# How does a small helical protein hold an arginine-lined groove?

What must a binder offer a surface that is greasy in one place and strongly charged in another? That is the problem posed by this site on a GAF domain-containing protein from a Tissierellia bacterium. The binder is a 75-residue minibinder. All structures and outcomes here are computed, not measured, so every effect on binding is a prediction.

Target sequence: MSVVLYPPSADAAENYQICRRALRENLGVERNMLAILSNAAAILNYYLPQINWVGFYLAQGDDLVLGPFQGKPACPRLPHGEGVCMAAYLQAEMVNVSDVEAFPGHIACDSASASEIVFPIRIDGEVVGVLDIDSPLPDRFSQVDEIGLSACVRVIQAMLSRD

Starting binder: KKMTKEEMMANMIKEMKQMIKQFPIIANDDDEDDDDLDGDEAERRRREAEEDFAEFMKIMRRYARRQLKAIAAAN

Predicted starting complex, target first:
Amino acid sequence: MSVVLYPPSADAAENYQICRRALRENLGVERNMLAILSNAAAILNYYLPQINWVGFYLAQGDDLVLGPFQGKPACPRLPHGEGVCMAAYLQAEMVNVSDVEAFPGHIACDSASASEIVFPIRIDGEVVGVLDIDSPLPDRFSQVDEIGLSACVRVIQAMLSRD
Amino acid sequence: KKMTKEEMMANMIKEMKQMIKQFPIIANDDDEDDDDLDGDEAERRRREAEEDFAEFMKIMRRYARRQLKAIAAAN
């Protein structure tokens, strides 16, 4: 299947509508987790303005290990109990950090990041990892981003949970 | 200049109205030609819509609770 991506929209709600459609249309033909997450990161990176990193960390024992991503090289392993990603993973809830320097235990893999939003990723009710998105701008992720990215995460999770 | 409790409440209501307006736009990725969906795909789309709405409500409740706590703390 060829990849078809409409241009991003300057209107955030419309942009998330387009992004969500792109995820649904381009991830649905493949069931391999690595391929799904790789294209999910690429599509999100294409649509999200003003970010510098988007990718996944996957649970391995007590740690989170780097999965597919777009951006500069990142920490290959996040130890248990530290950082925004681990907080989202352990709480099983989205974490939106407007200022990473103010977050206790923040792991600074890229000093250019100022804000971060992290979503747990579930397969069949079990949290298997996180989607992590960083921005060089403080307070980059508003309520519209929380709504839009939650909708995108649900599409990704649906593709991962298909039998 | 600090906002009054009334101003904070008005801002919260304004923001919640905006979120309510934005959600249908974000969630509407269906083509009008999706009438060709078979029964299994149609059921999956209904489940996805239900999950979308549930998550939207969770975001709304979290936002409202955070704002109401801030309003209650204001002098």

On the target, A13, Y16, V144 and I147 form a largely nonpolar patch. Around it lie the positive R20, R21, R24 and R154, and the negative E93 and E146. The binder lays two helices here, joined by an acidic loop. Each variant below changes two binder residues in the running best, which at first is the starting design.

## 1. Positions 27 and 28

What if the end of helix 1 and the start of the loop change together, with swaps A to T at position 27 and N to D at position 28?

The variant ranks far worse, and the starting design stays. Before, the backbones of A27 and N28 hydrogen-bond to the target's R20 and Q17. Afterwards the model cannot settle on a placement, so no new contacts can be read, and the old ones don't explain the drop.

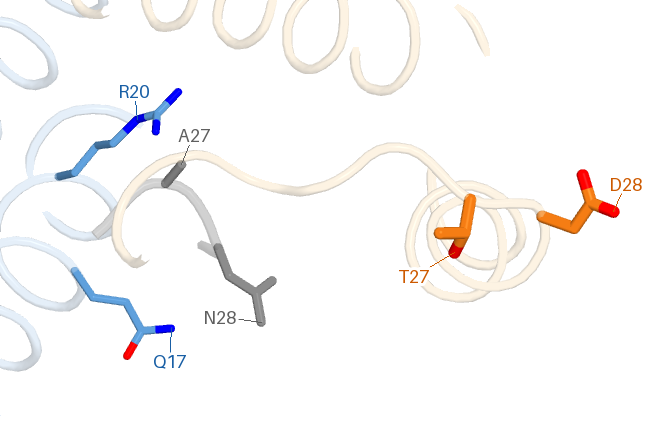
A27T and N28D, laid onto the earlier design's pose, near target residues Q17 and R20; old side chains are gray, new ones orange and target residues blue. In every panel, a dashed line is a polar contact in that particular model; the discussion ignores those that don't recur across predictions.

## 2. Positions 59 and 62

What do the swaps I to S at position 59 and R to K at position 62 do in helix 2?

Predicted affinity decreases sharply, so neither swap is kept. I59 sits against the target's E146 and I147, while R62 only grazes M94 and E146. The variant's pose is too uncertain to read. Small, polar serine probably gives I147 too little nonpolar surface.

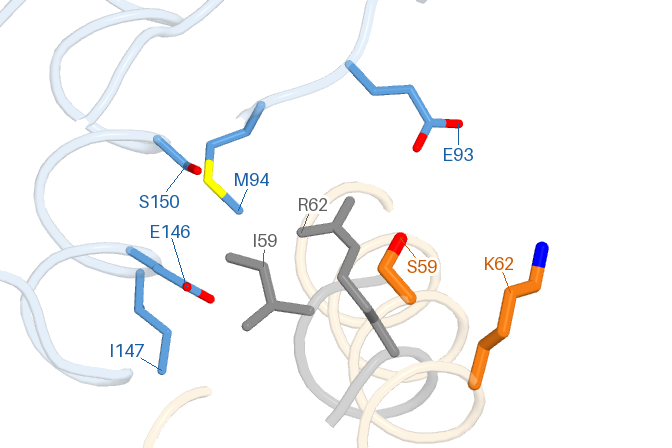
I59S and R62K, laid onto the earlier design's pose, near target residues E93, M94, E146, I147 and S150.

## 3. Positions 25 and 48

Can helix 1 take I to T at position 25 while helix 2 takes E to D at position 48?

The modelled interface deteriorates badly, and the running best is unchanged. I25 covers the target's A13 and its backbone hydrogen-bonds to Q17; E48 forms a salt bridge with R24. No reliable pose replaces these. Threonine is more polar than isoleucine, which may weaken the contact with A13, but the two swaps cannot be separated.

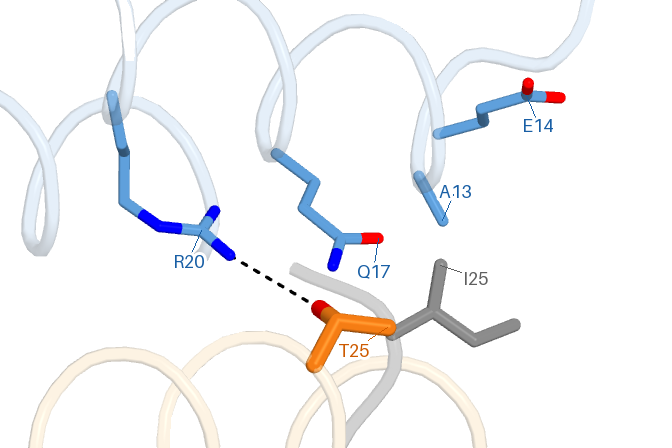
I25T near target residues A13, E14, Q17 and R20.

## 4. Positions 48 and 59

What if helix 2 becomes greasier, with E to L at position 48 and I to F at position 59?

This one is predicted to bind far more weakly and is dropped. E48 pairs with the target's R24, and I59 rests on E146 and I147; the new placement is not trustworthy. Leucine has no charge to offer R24, a likely part of the cost.

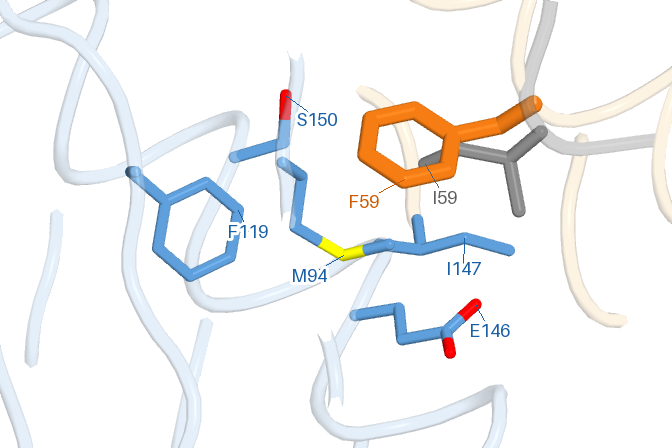
I59F near target residues M94, F119, E146, I147 and S150.

## 5. Positions 55 and 58

Does helix 2 gain from E to Q at position 55 and K to R at position 58?

No: it ranks far worse, and the running best stands. E55 lies against the target's S150, and Q55 now hydrogen-bonds to it. K58 brushes E93, whereas R58 holds nothing steadily. The backbone bond from I25 to Q17 also disappears. One new hydrogen bond apparently doesn't make up for the rest.

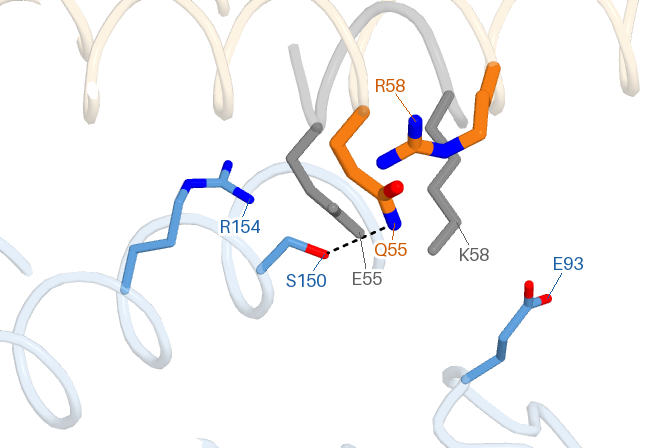
E55Q and K58R near target residues E93, S150 and R154.

## 6. Positions 22 and 66

What follows from Q to D at position 22 in helix 1 and R to E at position 66 in helix 2?

Predicted affinity falls steeply, and both swaps are discarded. Q22 touches the target's A13 and V144, and R66 just reaches Q143. With no dependable pose for the variant, the contacts don't say which swap matters.

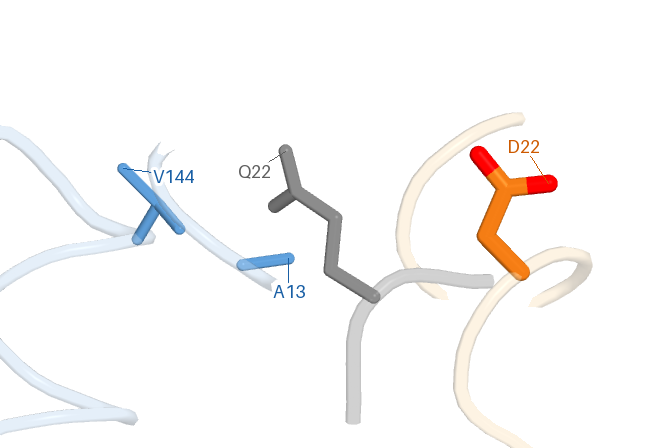
Q22D, laid onto the earlier design's pose, near target residues A13 and V144.

## 7. Positions 25 and 30

How does the binder fare with I to A at position 25 and D to E at position 30 in the loop?

It ranks far worse, leaving the running best in place. I25 covers the target's A13 and bonds through its backbone to Q17; D30 lies at the edge of R21's reach. The new pose is unclear. Alanine is much smaller than isoleucine and probably covers A13 less well.

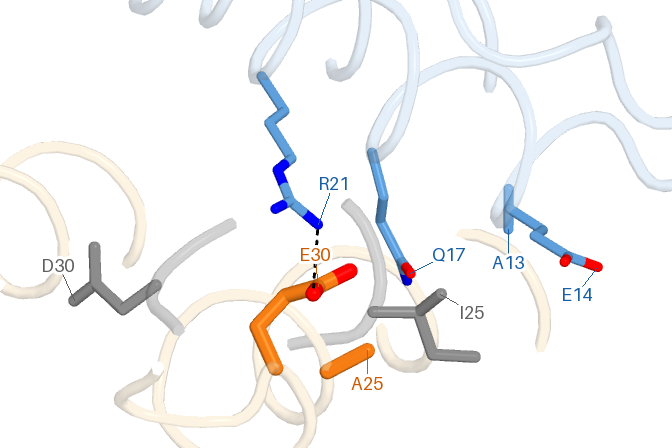
I25A and D30E near target residues A13, E14, Q17 and R21.

## 8. Positions 51 and 52

What happens in helix 2 with E to D at position 51 and D to Q at position 52?

The modelled interface deteriorates severely, and the swaps go no further. E51 leans on the target's R154, while D52 forms salt bridges with R20 and R154. No firm pose emerges for the variant. Glutamine lacks the charge for those salt bridges, which may contribute.

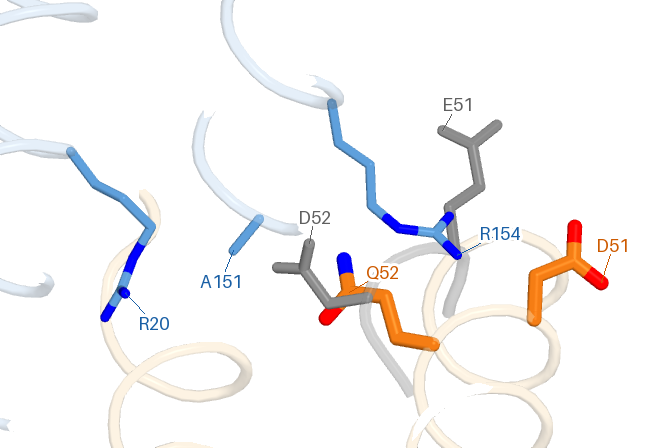
E51D and D52Q near target residues R20, A151 and R154.

## 9. Positions 22 and 25

What if Q to D at position 22 returns, now beside I to L at position 25?

The variant ranks better and becomes the running best. D22 keeps Q22's contacts with the target's A13 and V144. L25 still covers A13 and keeps the backbone bond to Q17, while also resting on E14 and Q17. Leucine keeps the side chain nonpolar and adds contact, a plausible source of the gain, though the pair is not separated.

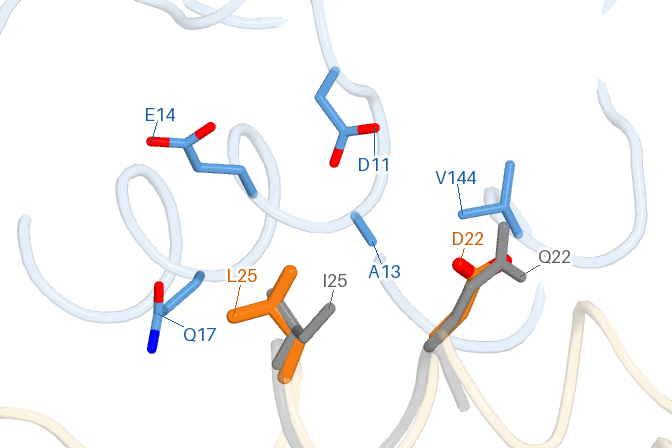
Q22D and I25L near target residues D11, A13, E14, Q17 and V144.

## 10. Positions 25 and 66

Starting from that new design, what do L to N at position 25 and R to E at position 66 bring?

Predicted affinity decreases greatly, so L25 and R66 remain. L25's contacts with the target's A13, E14 and Q17 shrink to a light touch on A13 and Q17, and the backbone bond goes. R66's marginal contact with Q143 vanishes too. Asparagine is probably too polar to replace leucine against A13.

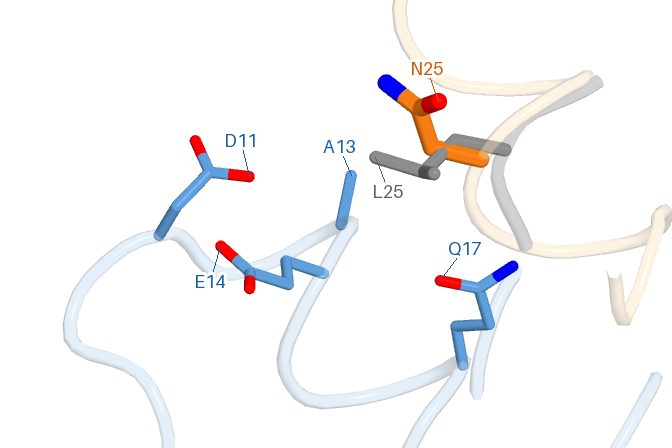
L25N near target residues D11, A13, E14 and Q17.

## 11. Positions 15 and 51

Can the binder accept E to G at position 15 and E to N at position 51?

It ranks worse, though not drastically, and the running best holds. E15 and E51 make only faint contact with the target's Q143 and R154, and their replacements make none that lasts. F23 newly meets I147. Losing a negative charge near R154 may outweigh that.

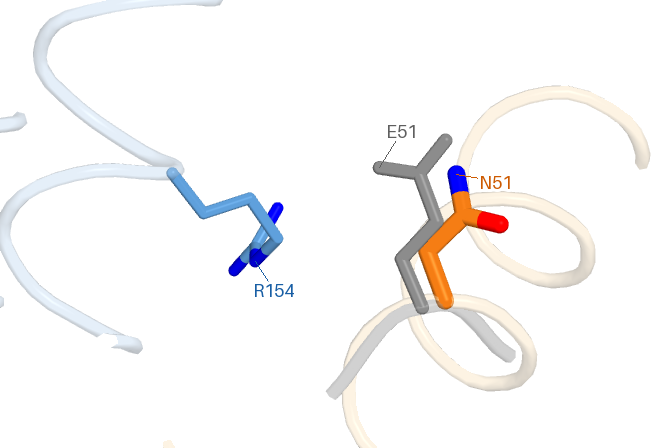
E51N near target residue R154.

## 12. Positions 48 and 55

What if helix 2 carries E to D at position 48 and E to K at position 55?

The variant is predicted to bind far more weakly and is set aside. E48 forms salt bridges with the target's R20 and R24, and E55 lies along R154. The model gives no secure replacement pose. Lysine would put a positive charge near positive R154, a likely penalty.

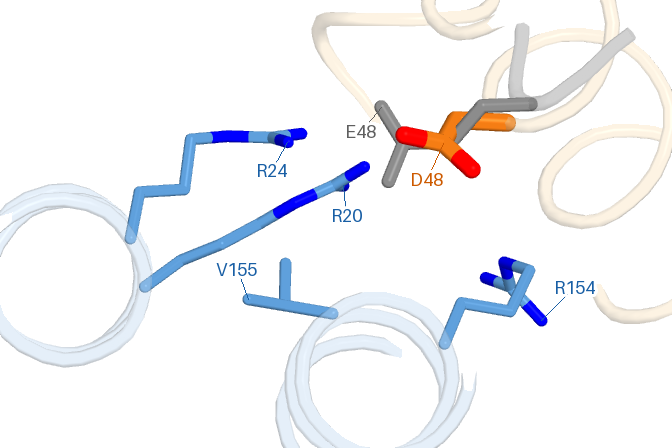
E48D, laid onto the earlier design's pose, near target residues R20, R24, R154 and V155.

## 13. Positions 27 and 45

Do A to N at position 27 and R to Q at position 45 suit the arginines?

The pair ranks far worse and is not adopted. Yet N27 hydrogen-bonds to the target's R20 through both backbone and side chain, and Q45 removes a positive charge from beside R24. Meanwhile L25 loses its backbone bond and its packing at Q17. The local changes look favorable, so they don't explain the size of the fall.

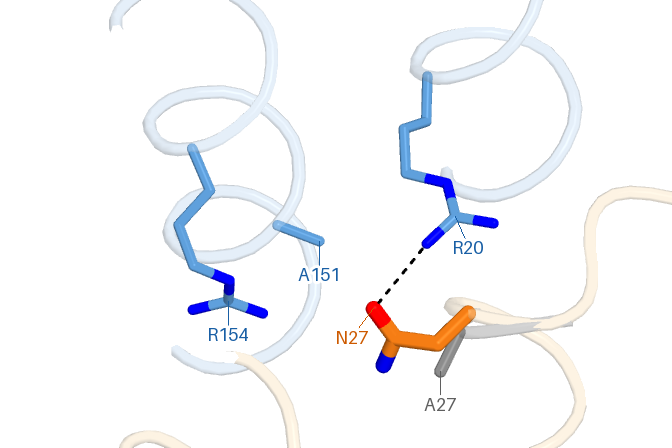
A27N near target residues R20, A151 and R154.

## 14. Positions 22 and 51

What becomes of the binder with D to K at position 22 and E to T at position 51?

The modelled interface worsens dramatically, so D22 and E51 stay. D22 touches the target's A13 and V144, and E51 grazes R154. The variant has no believable pose to compare. Threonine brings no negative charge to R154, which may be part of the loss.

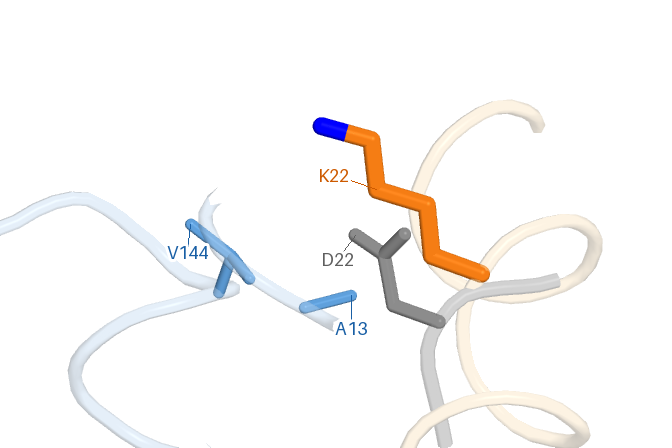
D22K near target residues A13 and V144.

## 15. Positions 27 and 52

What if A to T at position 27 comes back, this time with D to N at position 52?

The modelled interface improves, and this variant is the new running best. T27 lightly touches the target's R20 and A151. D52's salt bridges with R20 and R154 give way to N52's hydrogen bond to R154 and packing on A151 and R154. F23 gains I147, while N28's backbone bond to Q17 is lost. Asparagine's polar side chain can still serve R154 without a charge, but that alone doesn't explain the gain.

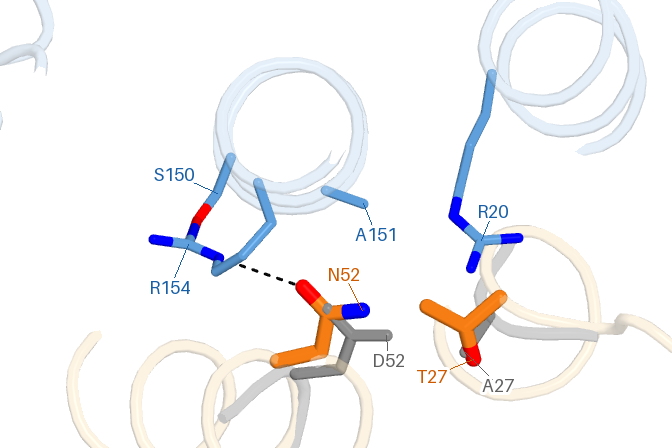
A27T and D52N near target residues R20, S150, A151 and R154.

## 16. Positions 22 and 62

How do D to E at position 22 and R to H at position 62 compare with this newer design?

The variant ranks worse, and neither swap is carried forward. E22 keeps D22's contacts with the target's A13 and V144. R62, however, loses its salt bridge with E146, and H62 finds no steady partner. Histidine is less reliably charged than arginine, a probable reason for the decline.

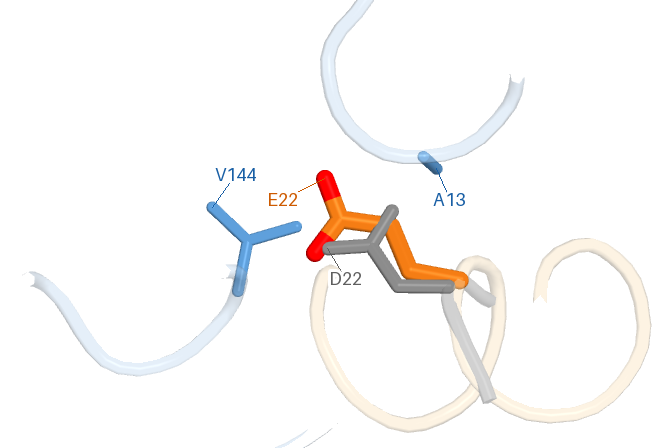
D22E near target residues A13 and V144.

## 17. Positions 31 and 51

Does an exchange of acids matter, D to E at position 31 in the loop and E to D at position 51?

Hardly: predicted affinity is about the same, and the running best is retained. E31 keeps the salt bridge with the target's R21 and adds some packing, while D51 still lies against R154. The negative charge survives at both positions, which probably explains the small effect.

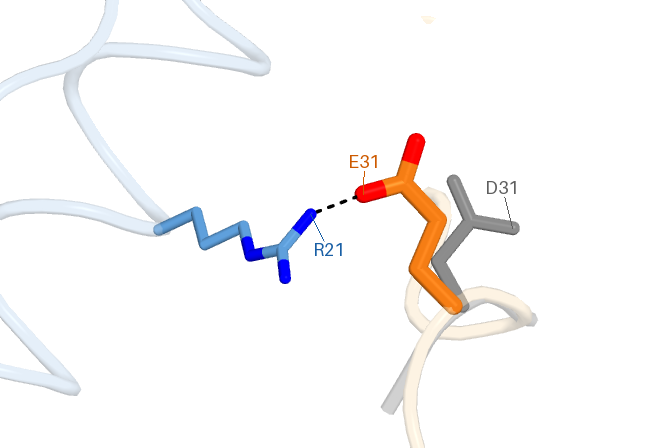
D31E near target residue R21.

## What does this target want from a binder?

The overall best is the variant with T27 and N52, built on D22 and L25. It ranks far better than the starting design, with a confident predicted interface.

Final binder: KKMTKEEMMANMIKEMKQMIKDFPLITNDDDEDDDDLDGDEAERRRREAEENFAEFMKIMRRYARRQLKAIAAAN

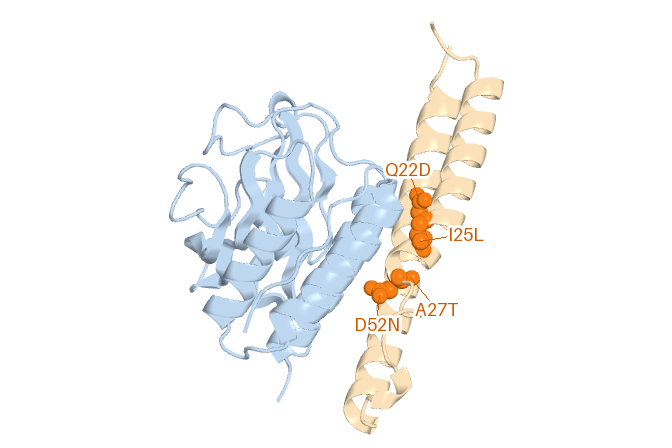
The whole final complex, with the target pale blue, the binder pale orange and the side chains that differ from the start as orange spheres.

The predictions favor a nonpolar core: M19, F23, L25, I26, F56 and I59 on the binder, set against the target's A13, Y16 and I147. At position 25 leucine is the favored choice; variants with threonine, alanine or asparagine all fall far behind, each alongside another swap. At position 59, serine and phenylalanine also appear only in failing pairs.

Around that core, the predictions favor acids facing the target's arginines: D29, D31 and E48, with E51 and E55 beside R154. Position 48 looks strict, since even aspartate appears only in poor variants, whereas 31 and 51 tolerate either acid in the last pair. Near the target's acids the preference reverses, with K58 meeting E93 and R62 meeting E146.

Charge is not the whole story. N52 does well where Q52 does not, and D22 and T27 each appear in both a failing and a winning pair, so their value may depend on their partners. What to avoid, on these predictions, is polar or undersized residues at position 25, lost acids near the arginines, and trust in a single new hydrogen bond.